Mutations in a minibinder against a DNA starvation/stationary phase protection protein

Target, the DNA starvation/stationary phase protection protein from Alphaproteobacteria: MSVTKMVEPRDVDLPAKDRRALAKKVGQILQSTYELLLASQLVHWNVKGELFLPVHQLTEQHYESLFATLDILAERMRALGAEVPSEGATKSFSVSSRLDGSTMVKMVDQLIAMHEEAAKGARDVRIFSDEAEDPVTNDMLMDCLKFHEKAIWMLRAIVSK

Starting binder: MSEEFEAFLRRSRAQSRFLQRAYQAADDGDDDDAGGGLTLEQIQAIEALFDQETAAFLKRMMQ

Computed backbone of the complex, before any changes:
Amino acid sequence: MSVTKMVEPRDVDLPAKDRRALAKKVGQILQSTYELLLASQLVHWNVKGELFLPVHQLTEQHYESLFATLDILAERMRALGAEVPSEGATKSFSVSSRLDGSTMVKMVDQLIAMHEEAAKGARDVRIFSDEAEDPVTNDMLMDCLKFHEKAIWMLRAIVSK
Amino acid sequence: MSEEFEAFLRRSRAQSRFLQRAYQAADDGDDDDAGGGLTLEQIQAIEALFDQETAAFLKRMMQ
Repeated sequence: MSVTKMVEPRDVDLPAKDRRALAKKVGQILQSTYELLLASQLVHWNVKGELFLPVHQLTEQHYESLFATLDILAERMRALGAEVPSEGATKSFSVSSRLDGSTMVKMVDQLIAMHEEAAKGARDVRIFSDEAEDPVTNDMLMDCLKFHEKAIWMLRAIVSK
Repeated sequence: MSEEFEAFLRRSRAQSRFLQRAYQAADDGDDDDAGGGLTLEQIQAIEALFDQETAAFLKRMMQ
């Protein structure tokens, strides 16, 4: 009879090598999410002109959603056995040059490009998670992808003429 | 849905242009052309209504 009380394992039931690779990739998505959160706040605070109302309100709703996504991704890294933050959170505070455009259209175009990069990253990690038989990570990245795709079309519609 | 979003964007842009011109006129108020007599406080109240309306629409569109 064992004297050690065992609580349910905290690790995801996958090989350790796969868990480490997944956690690293999820950490890259966390970093992209943090960078996009900050960029959305910067646009929200600095918007002016004829795009003011739709951009001001849309970017607020975007950064609120991105903020909620941070917790989801970080908790997944912990479940996969990784500590948070690895590299992502520290680098998110250095992203600024992509938003130095002088017009609102350029700022929105920069957000679109960041969402497109994040969507590409989410798509790639989703494929890897499927190959690693990690359906929970797969589902989380599907949600990220849906969010980025909707954000892209709404932002594009705002700047379309 | 796309038609509704396009109509919203046209209205929202017009509202944004109104605010921009109203604030500019209020800022130039020392030269006696304060945009039809709107005070800064009145412009801010109008902006708050536009913000609320815009936020409600976009929240629905995202969910």

All structures and binding changes here were predicted by a model, and none was measured at the bench.

Trial 1. The starting binder, serving as the reference, received Gln15Asn, Lys59Gln and Met62Arg. Gln15 had grazed target Leu53, the Lys59 backbone had hydrogen-bonded to target Gln61, and Met62 had rested against target Leu58, Gln61, His62, Phe147 and Met154. Predicted affinity decreased, and the reference was kept. Asn15 stayed peripheral and Gln59 lost the hydrogen bond. Arg62 hydrogen-bonded to target Gln61 and Ser65 but left Leu58, His62 and Phe147, possibly a poor trade for a partly hydrophobic site.

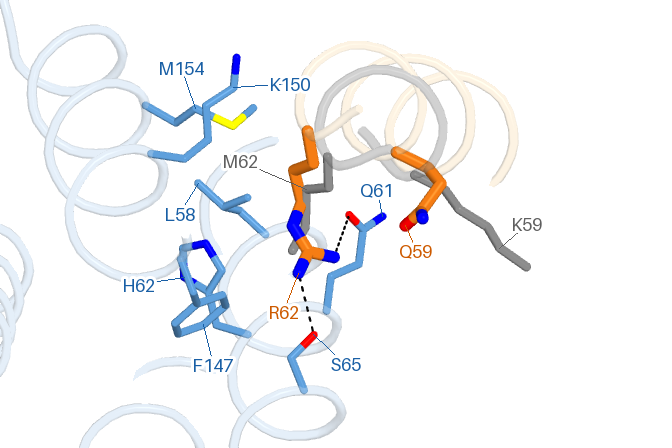
Met62Arg and Lys59Gln near target Gln61, Ser65 and Met154, with old side chains gray, new ones orange and target residues blue. These views use one predicted model apiece and draw its polar contacts as dashes; a bond that most other predictions lack is treated as absent in the text.

Trial 2. Ala55Met and Met61Lys were combined in helix 2. Ala55 had touched target Gln57, and Met61 target Trp153, while their backbones had hydrogen-bonded to target Gln61 and Lys150, respectively. The modelled interface deteriorated sharply, so both were dropped. The binder could not be placed reliably. Crowding at position 55 or a positive charge near target Lys150 may have contributed.

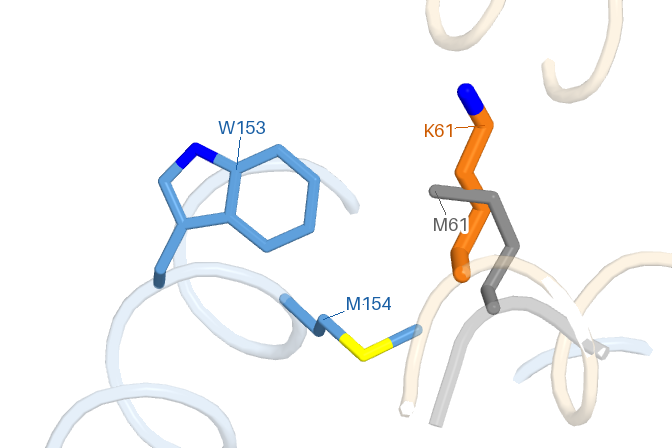
Met61Lys beside target Trp153 and Met154.

Trial 3. Arg17Lys altered a salt-bridge partner of target Glu50, and Leu58Ala shortened a side chain lying against target Pro54, Gln57 and Leu58. Predicted binding was reduced, and the reference stood. Lys17 preserved the salt bridge, but Ala58 no longer reached target Pro54. Both backbone hydrogen bonds to target Gln61 disappeared, as did the contact from binder Leu19 to target Leu53. Despite new contacts from binder Phe5 and Arg13, the smaller residue probably left helix 2 less well seated.

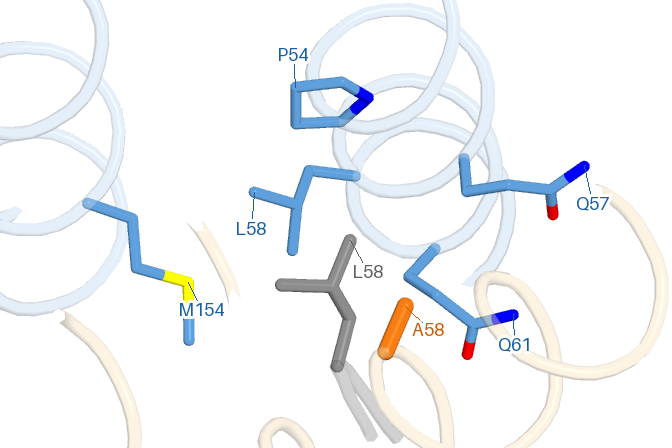
Leu58Ala with target Pro54, Gln57 and Leu58.

Trial 4. Ser16Phe replaced a helix 1 residue hydrogen-bonded to the backbone of target Glu50 and Leu53, while Met62Ser shortened the methionine near target Phe147 and Met154. Predicted binding was essentially unchanged, and neither was adopted. Phe16 lay against target Gly49 and Glu50, whereas Ser62 only skimmed the surface. Binder Phe5, Phe8 and Arg13 gained contacts, while Arg13 lost a hydrogen bond and Arg17 and Leu19 lost packing. Gains and losses may have cancelled.

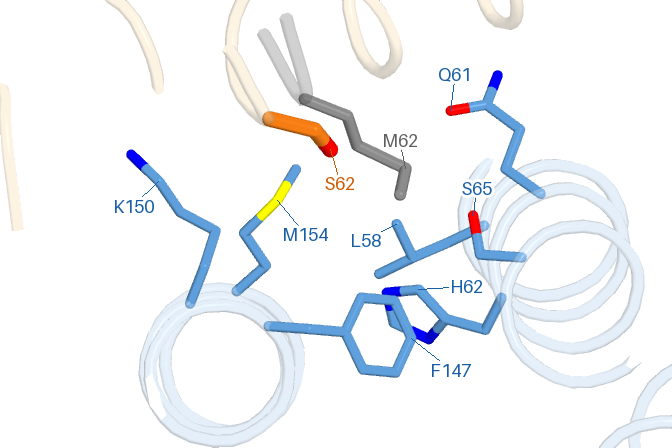
Met62Ser near target Leu58, Gln61, Lys150 and Met154.

Trial 5. Leu9Tyr and Leu19Glu changed helix 1 leucines, the first touching target Ala157 and Ile158, the second target Leu53. By the model, this variant was much less likely to bind, and it was set aside. No dependable binding geometry emerged. Tyrosine may have been too bulky at position 9, and glutamate would be expected to pay a desolvation cost against a leucine.

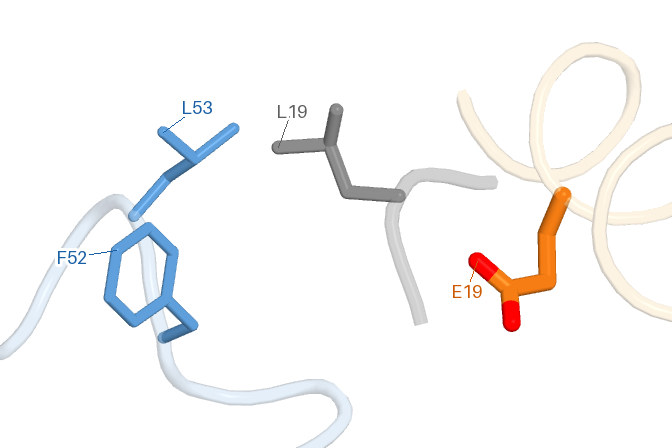
Leu19Glu by target Phe52 and Leu53, with the variant overlaid on the reference pose.

Trial 6. Arg17Tyr was paired with Met61Lys. Arg17 had formed the salt bridge with target Glu50, and Met61 had leaned on target Trp153. Predicted affinity stayed about level, leaving the reference in place. The binder docked differently, with Tyr17 against target Ala157 and Ser160 and Lys61 making no persistent contact. The result therefore said little about whether the original arrangement tolerated either mutation.

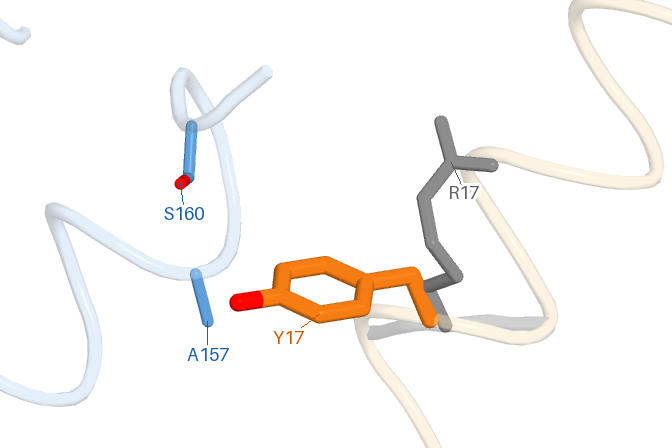
Arg17Tyr near target Ala157 and Ser160, with the reference binder overlaid on the new pose.

Trial 7. The mutations were Leu9Phe, at the contact with target Ala157 and Ile158, and Leu58Asn, at the contact with target Pro54, Gln57 and Leu58. The predicted effect was strongly negative, and both were discarded. The model did not settle on a complex. A rigid ring might not fit where Leu9 had, and a polar amide would be a poor substitute for leucine's hydrophobic surface.

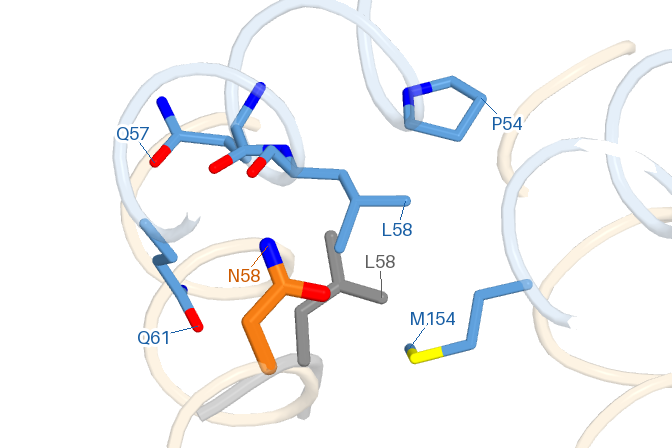
Leu58Asn near target Pro54, Gln57 and Leu58, with the variant overlaid on the reference pose.

Trial 8. Arg13Ser changed the residue hydrogen-bonded to the target Ile158 backbone, and Met62Asn changed the one lying among target Leu58, His62 and Phe147. Predicted affinity fell, and the reference remained. The binder's placement was uncertain. Serine probably could not span the distance that arginine had, and since a small polar residue at position 62 had been tolerated alongside Phe16, Asn62 could not simply be blamed.

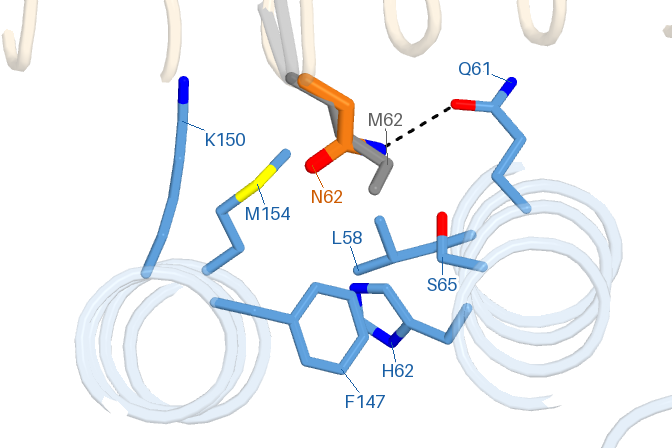
Met62Asn near target Leu58, His62, Phe147 and Met154.

Trial 9. Gln15Leu, Asp51Leu and Lys59Thr were introduced together. Gln15 had brushed target Leu53, Asp51 had lightly touched target Phe52, Leu53, His56 and Gln57, and Lys59 had bonded to target Gln61 through its backbone. Predicted binding was greatly reduced, and none was retained. No reliable complex was obtained, and the modest original contacts did not explain so large a loss.

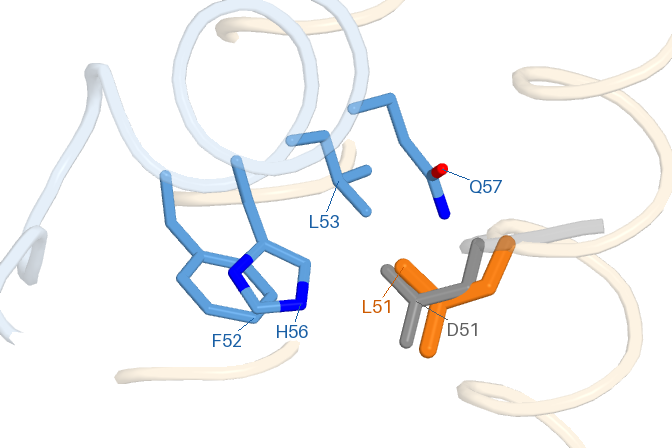
Asp51Leu beside target Phe52, Leu53, His56 and Gln57.

Trial 10. This variant carried Phe5Tyr, Arg13Pro and Leu58Met. Phe5 had rested on target Trp153, Met154 and Ala157, Arg13 had bonded to the target Ile158 backbone, and binder Leu58 had covered target Pro54, Gln57 and Leu58. The modelled interface deteriorated severely, and the variant was abandoned. Its docking was unresolved. Proline was the most plausible cause, since it lacks the backbone NH a helix needs and cannot replace arginine's hydrogen bond.

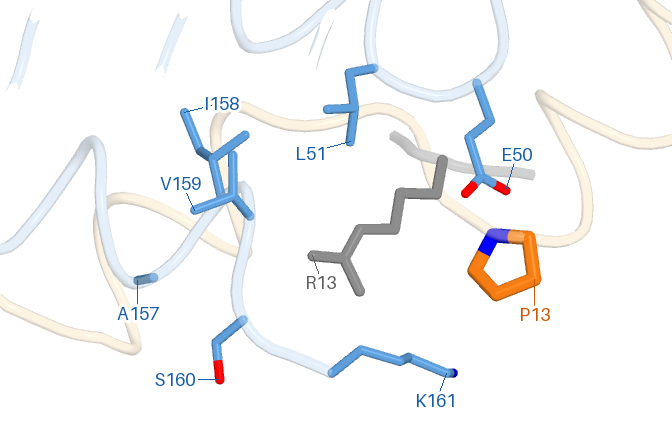
Arg13Pro near target Glu50, Leu51 and Ile158, with the variant overlaid on the reference pose.

Trial 11. Phe5Tyr was combined with Leu9Gln, one turn along helix 1. The original pair had covered target Trp153, Met154, Ala157 and Ile158. The model rated the variant less likely to bind, so the reference was kept. The binder moved to another arrangement in which neither new residue stayed on the target. A polar glutamine at position 9 may have weakened this hydrophobic anchor.

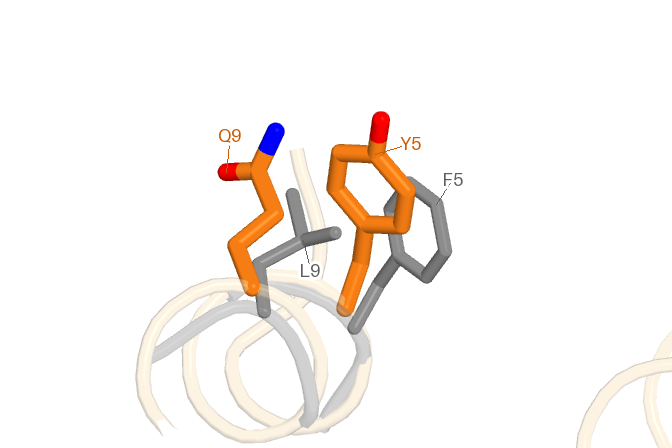
Phe5Tyr and Leu9Gln, with the reference binder overlaid on the new pose and no target residue near enough to draw.

Trial 12. In helix 2, Glu47Arg reversed a charge resting on target Phe52, and Leu58Gln replaced the leucine against target Pro54, Gln57 and Leu58. Predicted affinity dropped steeply, and neither was carried forward. The model offered no trustworthy placement. As with asparagine, an amide at position 58 probably suited this largely nonpolar site poorly, though the charge reversal was not tested separately.

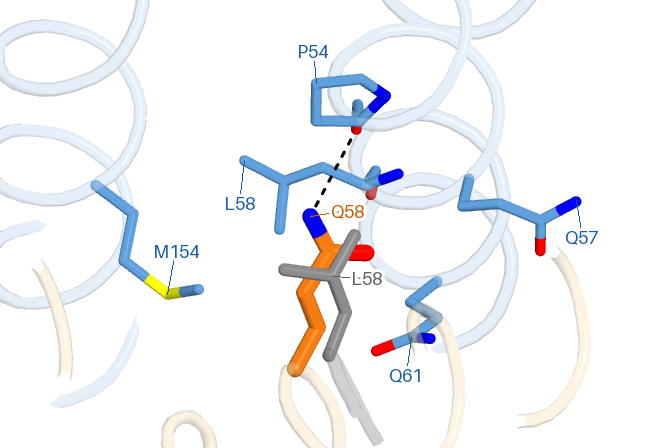
Leu58Gln among target Pro54, Gln57 and Leu58.

Trial 13. Phe5Leu removed the ring lying on target Trp153, Met154 and Ala157, while Leu19Phe put a ring at the contact with target Leu53. The predicted effect was heavily negative, and the reference stood. No well-defined complex resulted. Both positions had stayed hydrophobic, which suggested that shape mattered at one or both.

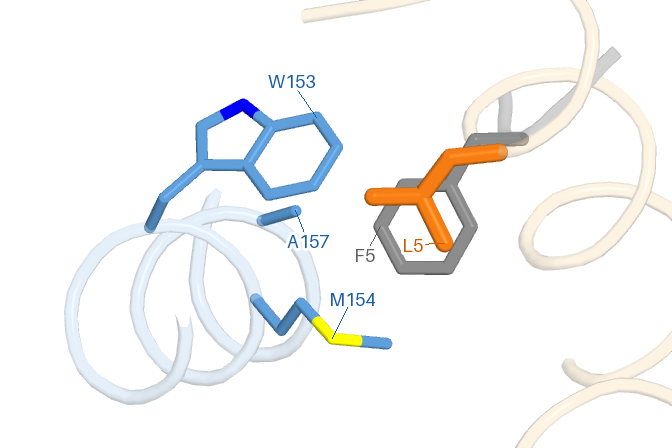
Phe5Leu next to target Trp153, Met154 and Ala157.

Trial 14. Ser16Glu and Arg17His changed the helix 1 pair engaging target Glu50, and Leu58Tyr enlarged the residue over target Pro54, Gln57 and Leu58. Predicted binding was much reduced, and all were rejected. The binder's position could not be established. Glu16 might have repelled target Glu50 just as the mostly neutral histidine gave up the salt bridge, and Tyr58 may have been too large.

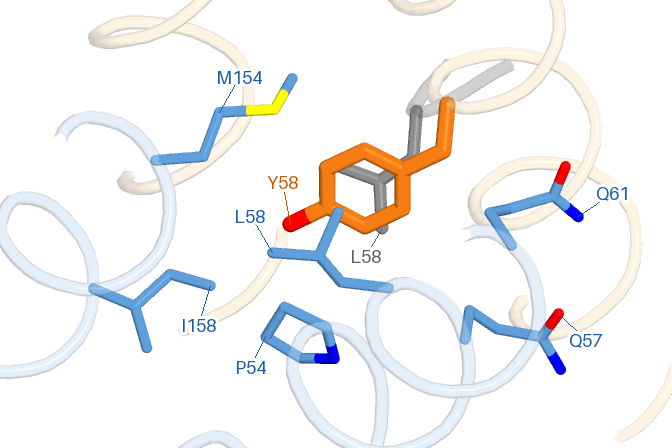
Leu58Tyr near target Pro54, Leu58, Met154 and Ile158.

Trial 15. Phe5Val, Gln15Ile and Ser16Val all lay in helix 1. Phe5 had contacted target Trp153, Met154 and Ala157, Gln15 had skimmed target Leu53, and Ser16 had bonded to the backbone of target Glu50 and Leu53. The variant was far less likely to bind, by the model, and was not kept. No convincing docking was found. Valine offers neither a broad ring nor a hydroxyl, and the added beta-branched residues may also have destabilized the helix.

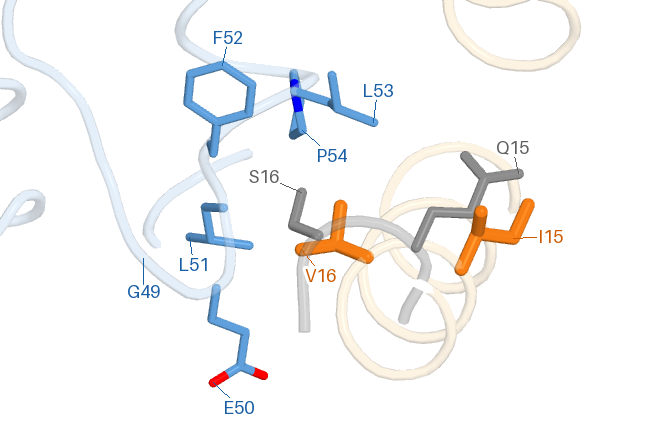
Ser16Val and Gln15Ile beside target Glu50, Leu53 and Pro54.

Trial 16. Ser2Asp and Phe5Tyr were made near the start of helix 1. Ser2 had had no lasting contact with the target, while Phe5 had lain on target Trp153, Met154 and Ala157. Predicted affinity increased, and this variant became the reference. Tyr5 kept the ring's contacts and added a hydrogen bond to the target Met154 backbone. Asp2 touched target Trp153, though binder Leu58 lost touch with target Pro54. The hydroxyl and an acidic residue favorable at a helix's N-terminus could both have helped. The losses in trials 10 and 11 now seemed more attributable to the mutations accompanying Tyr5.

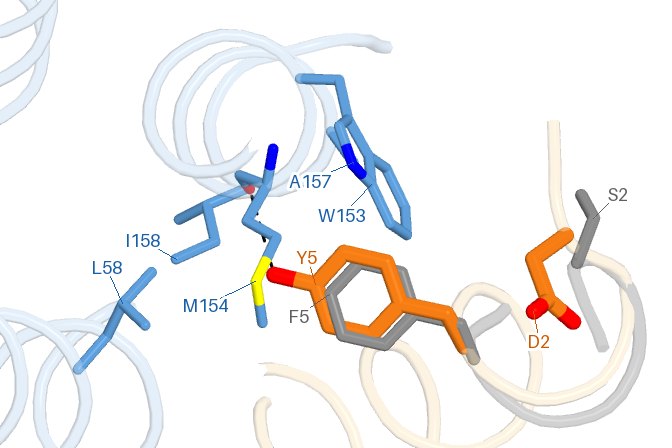
Phe5Tyr and Ser2Asp near target Trp153, Met154 and Ala157.

Trial 17. The new reference received Tyr5Trp, Ser16Lys and Met62Gln. Tyr5 and Ser16 had hydrogen-bonded to the backbone of target Met154 and Leu53, respectively, and Met62 had sat against target Leu58, Gln61, His62 and Met154. The modelled interface deteriorated markedly, so the trial 16 design remained the reference. The binder docked another way, with none of the new residues consistently touching the target. Removing both hydroxyls while adding bulk may have dislodged helix 1.

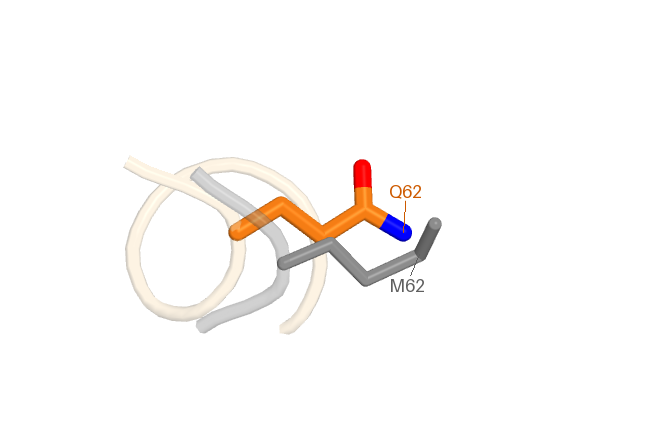
Met62Gln, with the reference binder overlaid on the new pose and no target residue within drawing range.

Trial 18. Gly36Leu changed a loop residue that had not engaged the target, while Phe50Leu and Asp51Met changed neighbors in helix 2. Phe50 had touched target Leu53, and in this reference Asp51 had hydrogen-bonded to target Gln57. Predicted binding was improved, and all three were carried into a new reference. Leu36 stayed off the interface, Leu50 kept the target Leu53 contact, and Met51 lay against target Gln57, which binder Ala55 no longer touched. A flexible, uncharged side chain may have been easier to bury there than aspartate, but no single mutation could be credited.

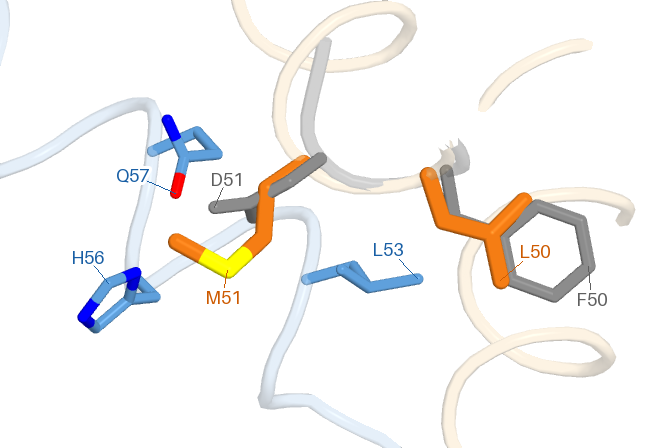
Asp51Met and Phe50Leu by target Leu53, His56 and Gln57.

Trial 19. Glu6Thr, Glu47Lys and Lys59Asn were tested on that reference. Glu6 had made no regular target contact, Glu47 had just reached target Phe52, and Lys59 had bonded through its backbone to target Gln61. The predicted effect was about neutral, and they were not adopted. Thr6 remained uninvolved, Lys47 rested on target Phe52, and Asn59 kept the hydrogen bond, which evidently did not require a lysine side chain.

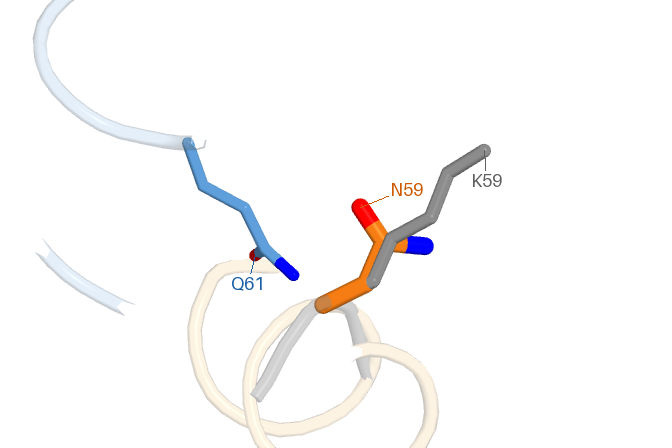
Lys59Asn beside target Gln61.

The best design overall came from trial 18 and carried Ser2Asp, Phe5Tyr, Gly36Leu, Phe50Leu and Asp51Met. Its predicted binding was greatly improved over the start, and its interface was modelled with confidence.

Final binder: MDEEYEAFLRRSRAQSRFLQRAYQAADDGDDDDAGLGLTLEQIQAIEALLMQETAAFLKRMMQ

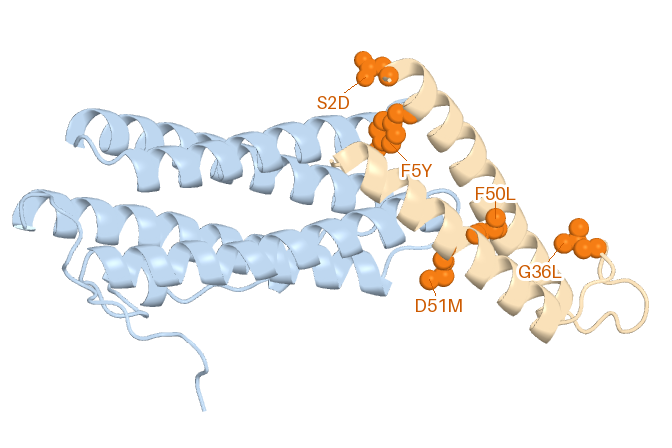
The final complex, with the target pale blue, the binder pale orange and side chains differing from the start as orange spheres.

For this target, the predictions favored two helices with closely fitted hydrophobic side chains. On binder helix 1, they favored tyrosine at position 5, covering target Trp153, Met154 and Ala157 while bonding to the backbone, and leucines at 9 and 19, against target Ala157/Ile158 and Phe52/Leu53. Polar support came from binder Arg13 and Ser16, which reached the target backbone, and from a positive residue at 17 facing target Glu50.

On binder helix 2, they favored leucine at 50 against target Leu53, methionine at 51 against target Gln57, and leucine at 58 against target Gln57 and Leu58. Binder Met61 and Met62 extended the interface to target Trp153 and Met154, although position 62 allowed serine in one combination. Backbone hydrogen bonds to target Gln61 and Lys150 completed the fit.

Every variant that replaced binder Leu9, Leu19 or Leu58 lowered predicted affinity. The predictions also argued against aliphatic residues or tryptophan at position 5, proline within helix 1, and a negative charge facing target Glu50. Because mutations always came in groups, these preferences remained inferences.